# Mutating a nanobody against a YcgL domain protein

The target was the YcgL domain-containing protein COC09_02890, from a Gammaproteobacteria bacterium: MTTQTERTCEIYRCSYKEGMYLYIDKKDKLDDLPDALKKKIGQPELSMTLTITAETKLANANPKAILAALDTQGFYLQMPINPIDYMQEVNEQNYFLGKESG

The binder started as this nanobody: QVQLVETGGGLVQTGGSLRLSCKASGRTDRINAMGWFRQAPGKERDFVAKITWRGGTTTYADSVKGRFTISRDNASNMVYLLMNNLKPEDTAVYYCAAIPRFRPATDDSESYAYWGQGTQVTVSS

Here is the predicted structure of the unmutated complex.
């Protein structure tokens, strides 16, 4: 067990893509994000502040992965479900039924 | 801007111990991880150890596991490298280095944006 088992995080909704969320430690500032990440997230808007532990229940996100990313890089980027990629995946599954379902 | 200053280098006999210290100053709130690298003459700079600044997770190069210990004191903005059972092949200039926030904490020297001046460690046979 690391010495940091919980983190108070700011969760930002990213304007560039519906369903994209950025998690950063409350002690950090958006202005300090790398330029490449800033381009990817657009103009983020604060959605909520939440204290996350390994047991926190989150929709569409693994709290342990979030805590690990915050420890190793300082942010976690939750990617949206891409409707075009989803439709392509469904079509590929229909084509490849009978080998290995994914 | 982060400044790093190493101390504690010197001459030590094989089997001996030495503790290196690194003082971080300036914008230390912008540090993701601190690490130690070493460079022997004519060789590339090698990863030795790192510690994540807020979580305290440690990583070591295989060549130093069980002999070296990295630690931090956040109150004093210090990172330490305790080196036990030193060998002549540990002879190198040791560098303290830091990874800025929002850059992944890796073992690759290219991830480290801030570097100290280096301190010489010489292990005599």
């Amino acid at each position: 067990m690391t010495t940091q088992t919980e983190r108070t995080c700011e969760i930002y909704r990213c304007s560039y893509k519906e369903g994209m969320y950025l998690y950063i430690d409350k002690k950090d500032k958006l202005d300090d994000l790398p330029d490449a990440l800033k381009k990817k997230i657009g103009q983020p808007e604060l959605s909520m502040t939440l204290t996350i532990t390994a047991e926190t229940k989150l929709a569409n996100a693994n709290p342990k992965a979030i805590l690990a990313a915050l420890d190793t890089q300082g942010f976690y980027l939750q990617m949206p479900i891409n409707p075009i990629d989803y439709m392509q995946e469904v079509n590929e599954q229909n084509y490849f039924l009978g080998k290995e379902s994914g | 801007q982060v400044q790093l200053v190493e101390t504690g280098g010197g001459l030590v006999q094989t089997g001996g111990s030495l503790r290196l210290s690194c003082k971080a100053s300036g914008r230390t709130d912008r540090i993701n991880a601190m690490g130690w690298f070493r460079q022997a003459p004519g060789k590339e700079r090698d990863f030795v150890a790192k510690i994540t600044w807020r979580g305290g997770t440690t990583t070591y190069a295989d060549s130093v596991k069980g002999r070296f210990t990295i630690s931090r004191d956040n109150a004093s903005n210090m990172v330490y490298l305790l080196m036990n059972n030193l060998k002549p092949e540990d002879t190198a200039v040791y560098y303290c280095a830091a990874i800025p926030r929002f850059r992944p904490a890796t073992d690759d020297s290219e991830s480290y944006a801030y570097w100290g001046q280096g301190t010489q460690v010489t292990v005599s046979s």

The site included a helical stretch of the target carrying Leu67, Leu70, Asp71, Thr72 and Gln73, followed by Gly74 and Phe75 in a loop. Nearby lay the strand residue Arg7, the acidic Asp25, Asp28 and Asp32, and the nonpolar Leu33 and Pro34. The nanobody met this surface with all three binding loops, CDR1, CDR2 and CDR3, and its residues are numbered sequentially here, not by an antibody scheme.

Every structure and outcome below was computed, and none was measured in a lab. Each mutant was made from the best design so far and compared with it.

## G55S

The binder's Gly55, in CDR2, hydrogen-bonded through its backbone to the target's Thr3 and Asp71. With serine there, predicted affinity was lower, and the starting design stayed. The mutant could not be placed reliably on the target, so its contacts offer no explanation.

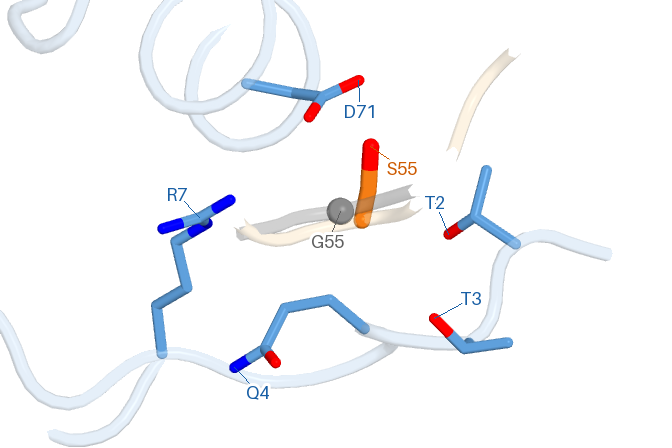
G55S laid onto the earlier design's pose near Thr3, Arg7 and Asp71, with the old side chain gray, the new one orange and target residues blue. Here and below, any dashes link polar atoms that lie close in one sampled model; only those that persist from model to model count as bonds in the text.

## G55F

The same glycine, with its backbone bonds to Thr3 and Asp71, next became phenylalanine. The result was a large predicted gain, and G55F was carried forward.

The ring lay against the target's Thr5, Arg7, Leu67, Leu70 and Asp71. Next door, the binder's Arg54 gained a backbone hydrogen bond to Arg7 and no longer held its positive charge close to that residue's. Covering the leucines probably more than repaid the loss of glycine's hydrogen bonds, something a small polar serine could not do.

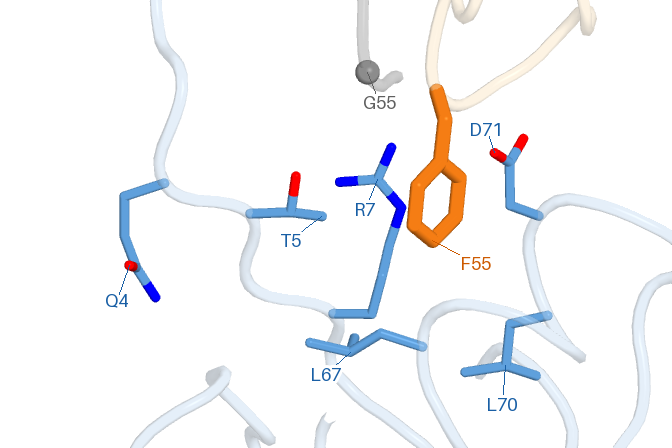
G55F with the target's Thr5, Arg7, Leu67, Leu70 and Asp71.

## R101T

In CDR3, the binder's Arg101 formed a salt bridge with the target's Asp28. Threonine in its place was computed to be strongly unfavorable and was dropped. No dependable pose emerged, but a short, neutral side chain cannot form that bridge, which is a likely cause.

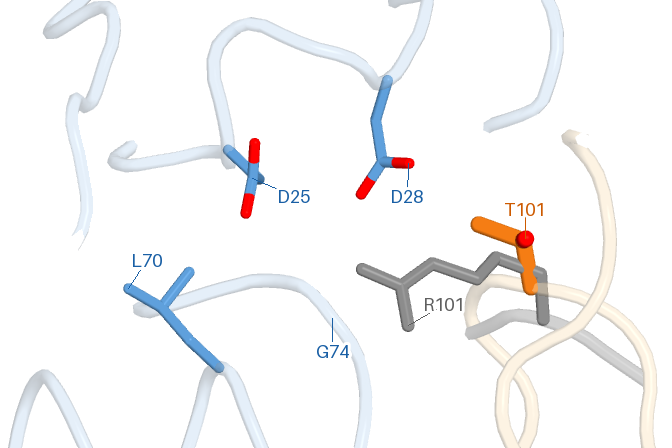
R101T with the target's Asp25, Asp28, Leu70 and Gly74.

## P104L

Pro104, also in the binder's CDR3, only grazed the target's Thr72 and Gln73. Swapping it for leucine left predicted affinity about the same, so proline stayed. Leucine rested against Thr72, and that contact may have just offset the loss of proline's rigidity.

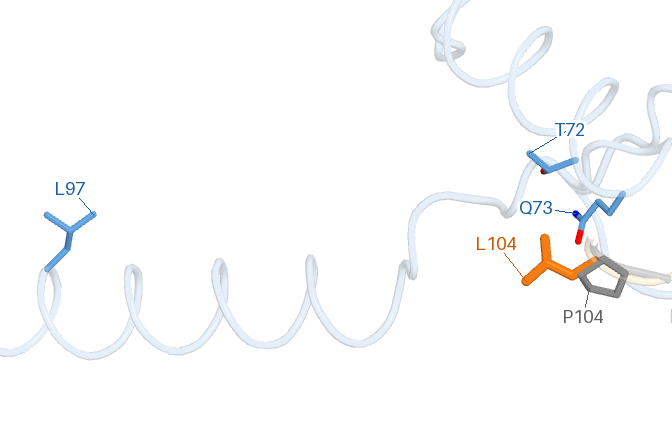
P104L near the target's Thr72, Gln73 and Leu97.

## R54S

The binder's Arg54, in CDR2, made salt bridges to the target's Asp25 and Asp28 and a backbone hydrogen bond to Arg7. The serine mutant was predicted to bind worse and was set aside.

Ser54 kept the backbone bond and added another hydrogen bond to Arg7, while the binder's Phe55 gained a backbone bond to Asp71 but lost touch with Leu70. The new bonds apparently could not make up for the missing salt bridges and poorer ring packing.

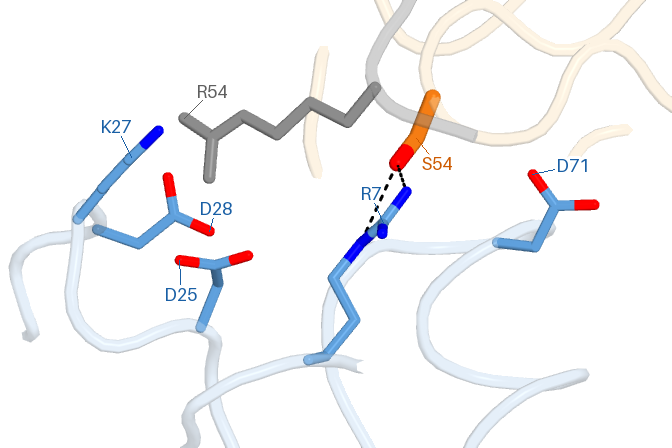
R54S with the target's Arg7, Asp25, Lys27, Asp28 and Asp71.

## F102Y

The binder's Phe102, in CDR3, nestled among the target's Asp28, Asp32, Leu33, Pro34 and Gly74, and its backbone hydrogen-bonded to that of Gln73. Tyrosine adds just a hydroxyl to the ring. It was predicted to destabilize the complex severely, and phenylalanine stayed.

The mutant's position on the target was uncertain. Perhaps the pocket had neither room nor a hydrogen-bonding partner for the hydroxyl.

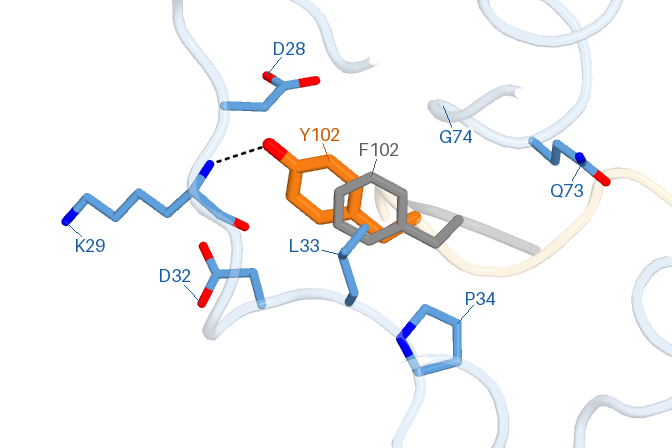
F102Y among the target's Asp28, Asp32, Leu33, Pro34, Gln73 and Gly74.

## R101Y

This mutant put tyrosine in place of the binder's Arg101, the salt-bridge partner of the target's Asp28. Predicted affinity was far lower, so arginine remained. As with threonine, there was no trustworthy pose. That small and large neutral residues both fared badly suggests the charge mattered more than bulk.

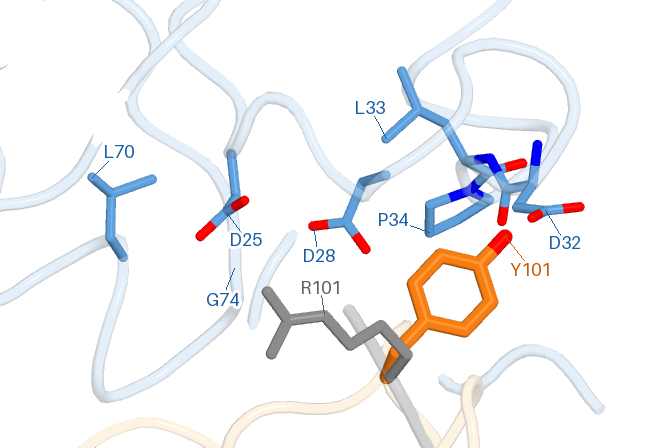
R101Y laid onto the earlier design's pose, near the target's Asp25, Asp28, Asp32 and Leu70.

## F102L

Leucine replaced the binder's Phe102, whose ring sat against the target's Leu33, Pro34 and their neighbors. This was a large predicted loss and was not kept. The complex could not be modelled with confidence. Leucine is nonpolar too, but its smaller, branched shape may be a poor substitute for a flat ring.

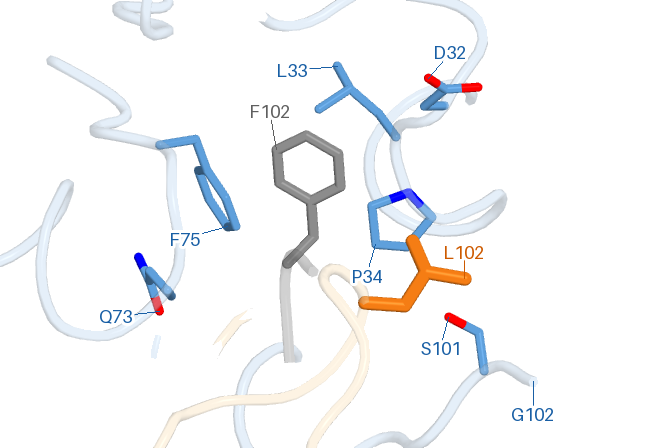
F102L laid onto the earlier design's pose, near the target's Asp32, Leu33, Pro34, Gln73 and Phe75.

## F102V

The binder's Phe102, in that same pocket, was then changed to valine. This mutant was predicted to bind far worse and was discarded, again without a reliable pose. Valine is shorter than leucine and would presumably leave much of the pocket empty.

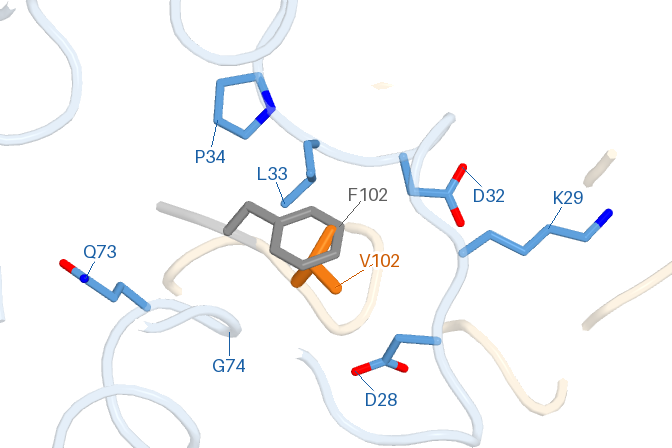
F102V among the target's Asp28, Asp32, Leu33, Pro34, Gln73 and Gly74.

## P104S

Serine took the place of the binder's Pro104, which brushed the target's Thr72 and Gln73. The mutation was computed to be highly unfavorable, and proline was retained.

No clear pose resulted, and proline's light contacts do not explain so large an effect. One possibility is that serine loosened the loop without offering leucine's nonpolar contact in return.

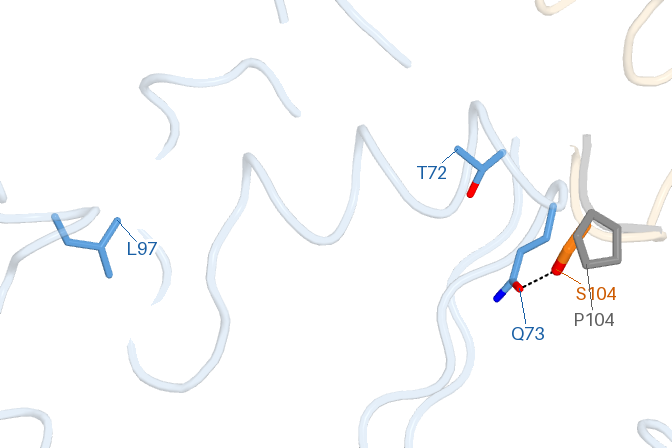
P104S near the target's Thr72, Gln73 and Leu97.

## P104E

Here the binder's Pro104, at the fringe of the target's Thr72 and Gln73, became glutamate. Predicted affinity fell, and the mutation was left behind. Glutamate skimmed the same residues just as lightly, so it may have given up proline's stiffness for nothing, while bringing a negative charge toward an acidic site.

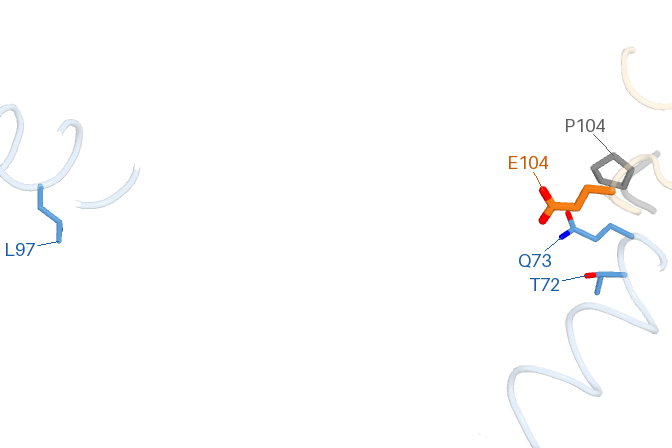
P104E near the target's Thr72, Gln73 and Leu97.

## P104Y

Tyrosine was also tried for the binder's Pro104 and its light contact with Thr72 and Gln73. It gave a predicted loss, leaving the G55F design in place. The new side chain leaned on the target's Thr72, as leucine had, and the contacts do not show why it fared worse.

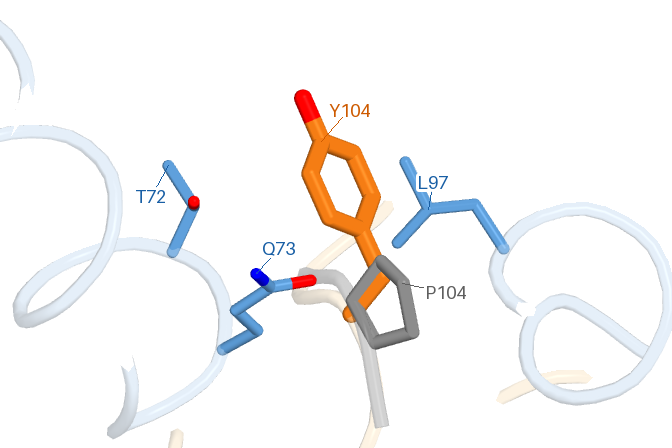
P104Y near the target's Thr72, Gln73 and Leu97.

## R30L

In CDR1, the binder's Arg30 lay against the target's Asp32 and formed a salt bridge with it. Leucine there was predicted to stabilize the complex, making G55F/R30L the best design so far.

Leu30 still rested against Asp32, and the binder's Arg27 took over the salt bridge. The design thus seems to have kept its charge pairing while placing a less flexible side chain at the interface.

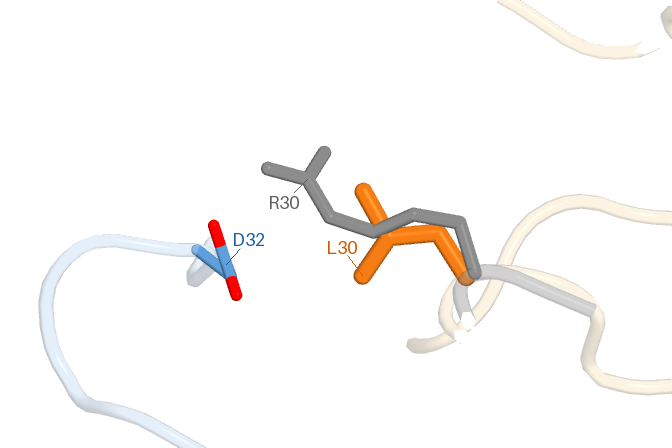
R30L beside the target's Asp32.

## F102Y with Leu30 present

Tyrosine was tried again for the binder's Phe102, which in this design touched the target's Phe75 as well as its earlier partners. Once more the mutant was predicted to bind much worse and was rejected. Its pose was again unresolved, suggesting that the CDR1 change had made the pocket no more tolerant of a hydroxyl.

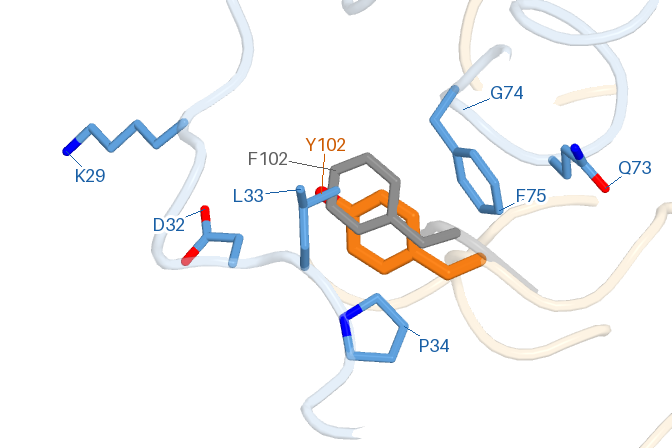
F102Y among the target's Asp32, Leu33, Pro34, Gln73, Gly74 and Phe75.

## R103Y

The binder's Arg103, in CDR3, had only glancing contact with the target's Thr72 and Gln73. With tyrosine, predicted affinity was higher, and R103Y joined G55F and R30L.

Tyr103 settled against the target's Pro34. Aromatic rings stack well on proline, so the mutation probably turned an underused position into an extension of the nonpolar contact around the binder's Phe102.

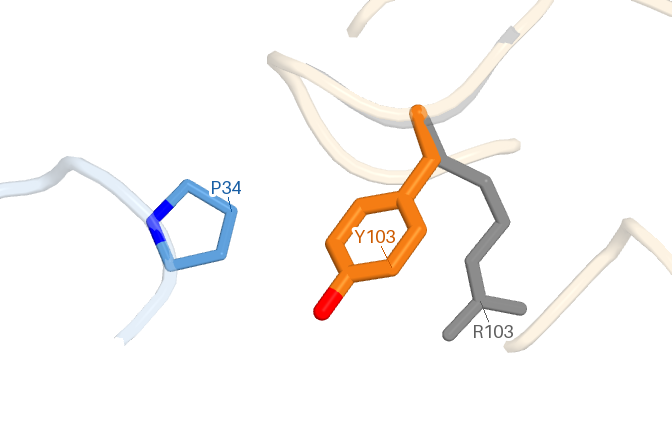
R103Y beside the target's Pro34.

## R54G

Glycine replaced the binder's Arg54, which bridged to the target's Asp25 and Asp28 and bonded through its backbone to Arg7. The predicted loss was large, and arginine was kept.

The backbone bond to Arg7 survived, but the salt bridges were gone. As with serine, the binder's Phe55 gained a backbone bond to Asp71 and lost Leu70. Glycine also lacked serine's extra hydrogen bond, which may explain the steeper drop, although the two were tested in different designs.

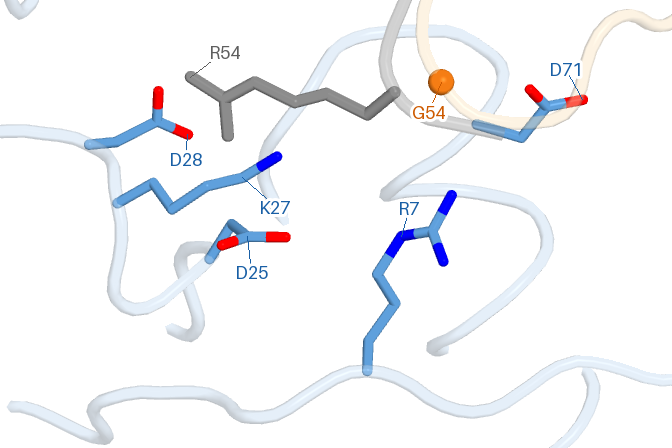
R54G with the target's Arg7, Asp25, Lys27, Asp28 and Asp71.

## A105L

The binder's Ala105, in CDR3, sat against the target's Thr72, and their backbones shared a hydrogen bond. Enlarging it to leucine was computed to be unfavorable, so alanine stayed.

Leu105 still touched Thr72, but the backbone bond disappeared. The binder's Asn32 also lost its packing against Gln73, and its Thr52 lost both packing and a hydrogen bond with Asp71. The extra bulk likely pushed the nanobody away from the helix.

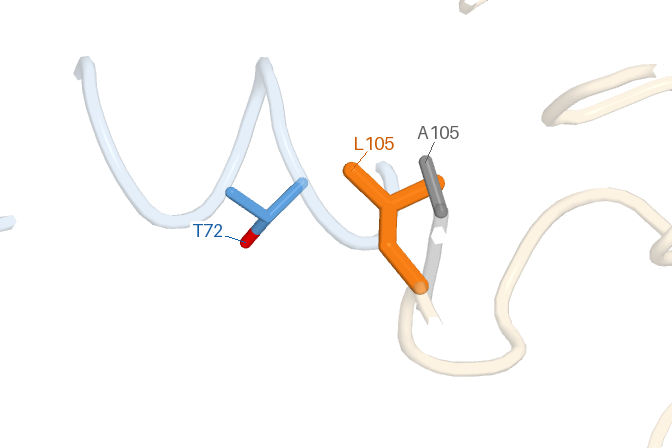
A105L beside the target's Thr72.

## G56L

The binder's Gly56, in CDR2, had no consistent contact with the target. Leucine made no real difference to predicted affinity and was not adopted. It found no lasting partner either, so its nonpolar surface probably went unused.

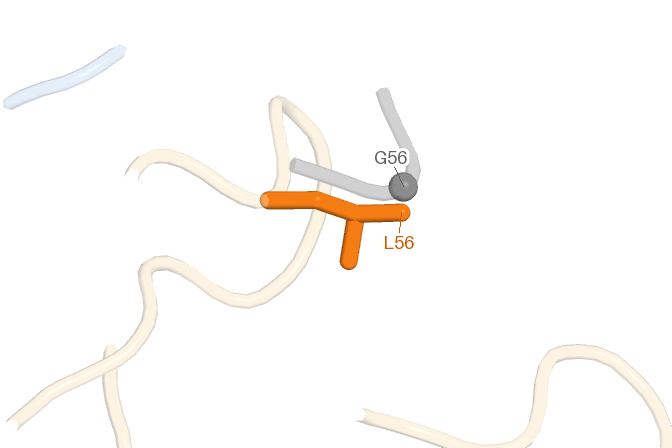
G56L, with no target residue close enough to be drawn.

## Y103F

Phenylalanine removed the hydroxyl from the binder's Tyr103, which rested on the target's Pro34. The mutant was predicted to bind about as well, and tyrosine stayed. Phe103 kept the Pro34 contact, suggesting that the ring did the work and the hydroxyl added little.

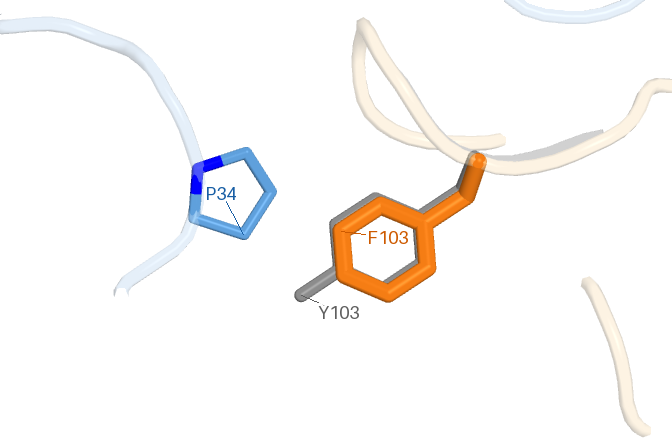
Y103F beside the target's Pro34.

## The final design

The best design overall was R30L/G55F/R103Y, with a confidently modelled interface and far higher predicted affinity than the start: QVQLVETGGGLVQTGGSLRLSCKASGRTDLINAMGWFRQAPGKERDFVAKITWRFGTTTYADSVKGRFTISRDNASNMVYLLMNNLKPEDTAVYYCAAIPRFYPATDDSESYAYWGQGTQVTVSS

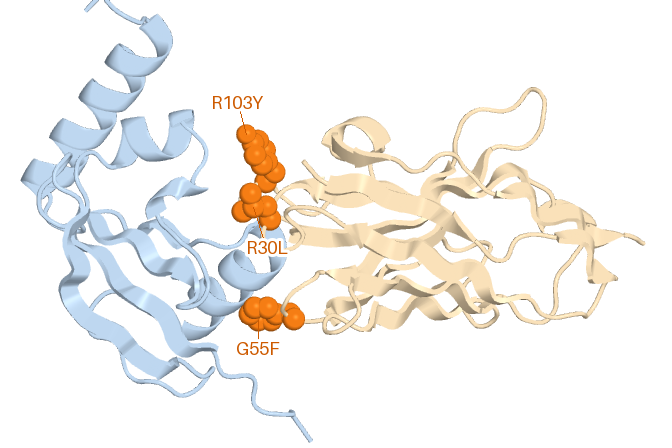
The whole final complex, with the target pale blue, the binder pale orange and the side chains that differ from the start as orange spheres.

## What this target wants from a binder

The predictions favor aromatic rings on the target's nonpolar patches. Phenylalanine at binder position 55 covered Leu67 and Leu70 and brought the largest predicted gain. Position 102, beside Leu33 and Pro34, favored phenylalanine over tyrosine, leucine and valine, while position 103 accepted either tyrosine or phenylalanine against Pro34.

They also favor arginine at binder positions 54 and 101, facing the target's Asp25 and Asp28. Every neutral replacement tried there lowered predicted affinity. Position 30 did better with leucine, in a design where the binder's Arg27 could pair with Asp32 instead.

Along the target's helix, the models favor a close fit, with a small alanine at binder position 105 and the hydrogen bonds from Thr52 and Thr57 to Asp71 and from Asn32 to Thr72 left intact. Position 104 suited proline or leucine. The changes to avoid, by these predictions, are serine, glutamate or tyrosine at 104, serine at 55, added bulk at 105, loss of either key arginine, and departures from phenylalanine at 102.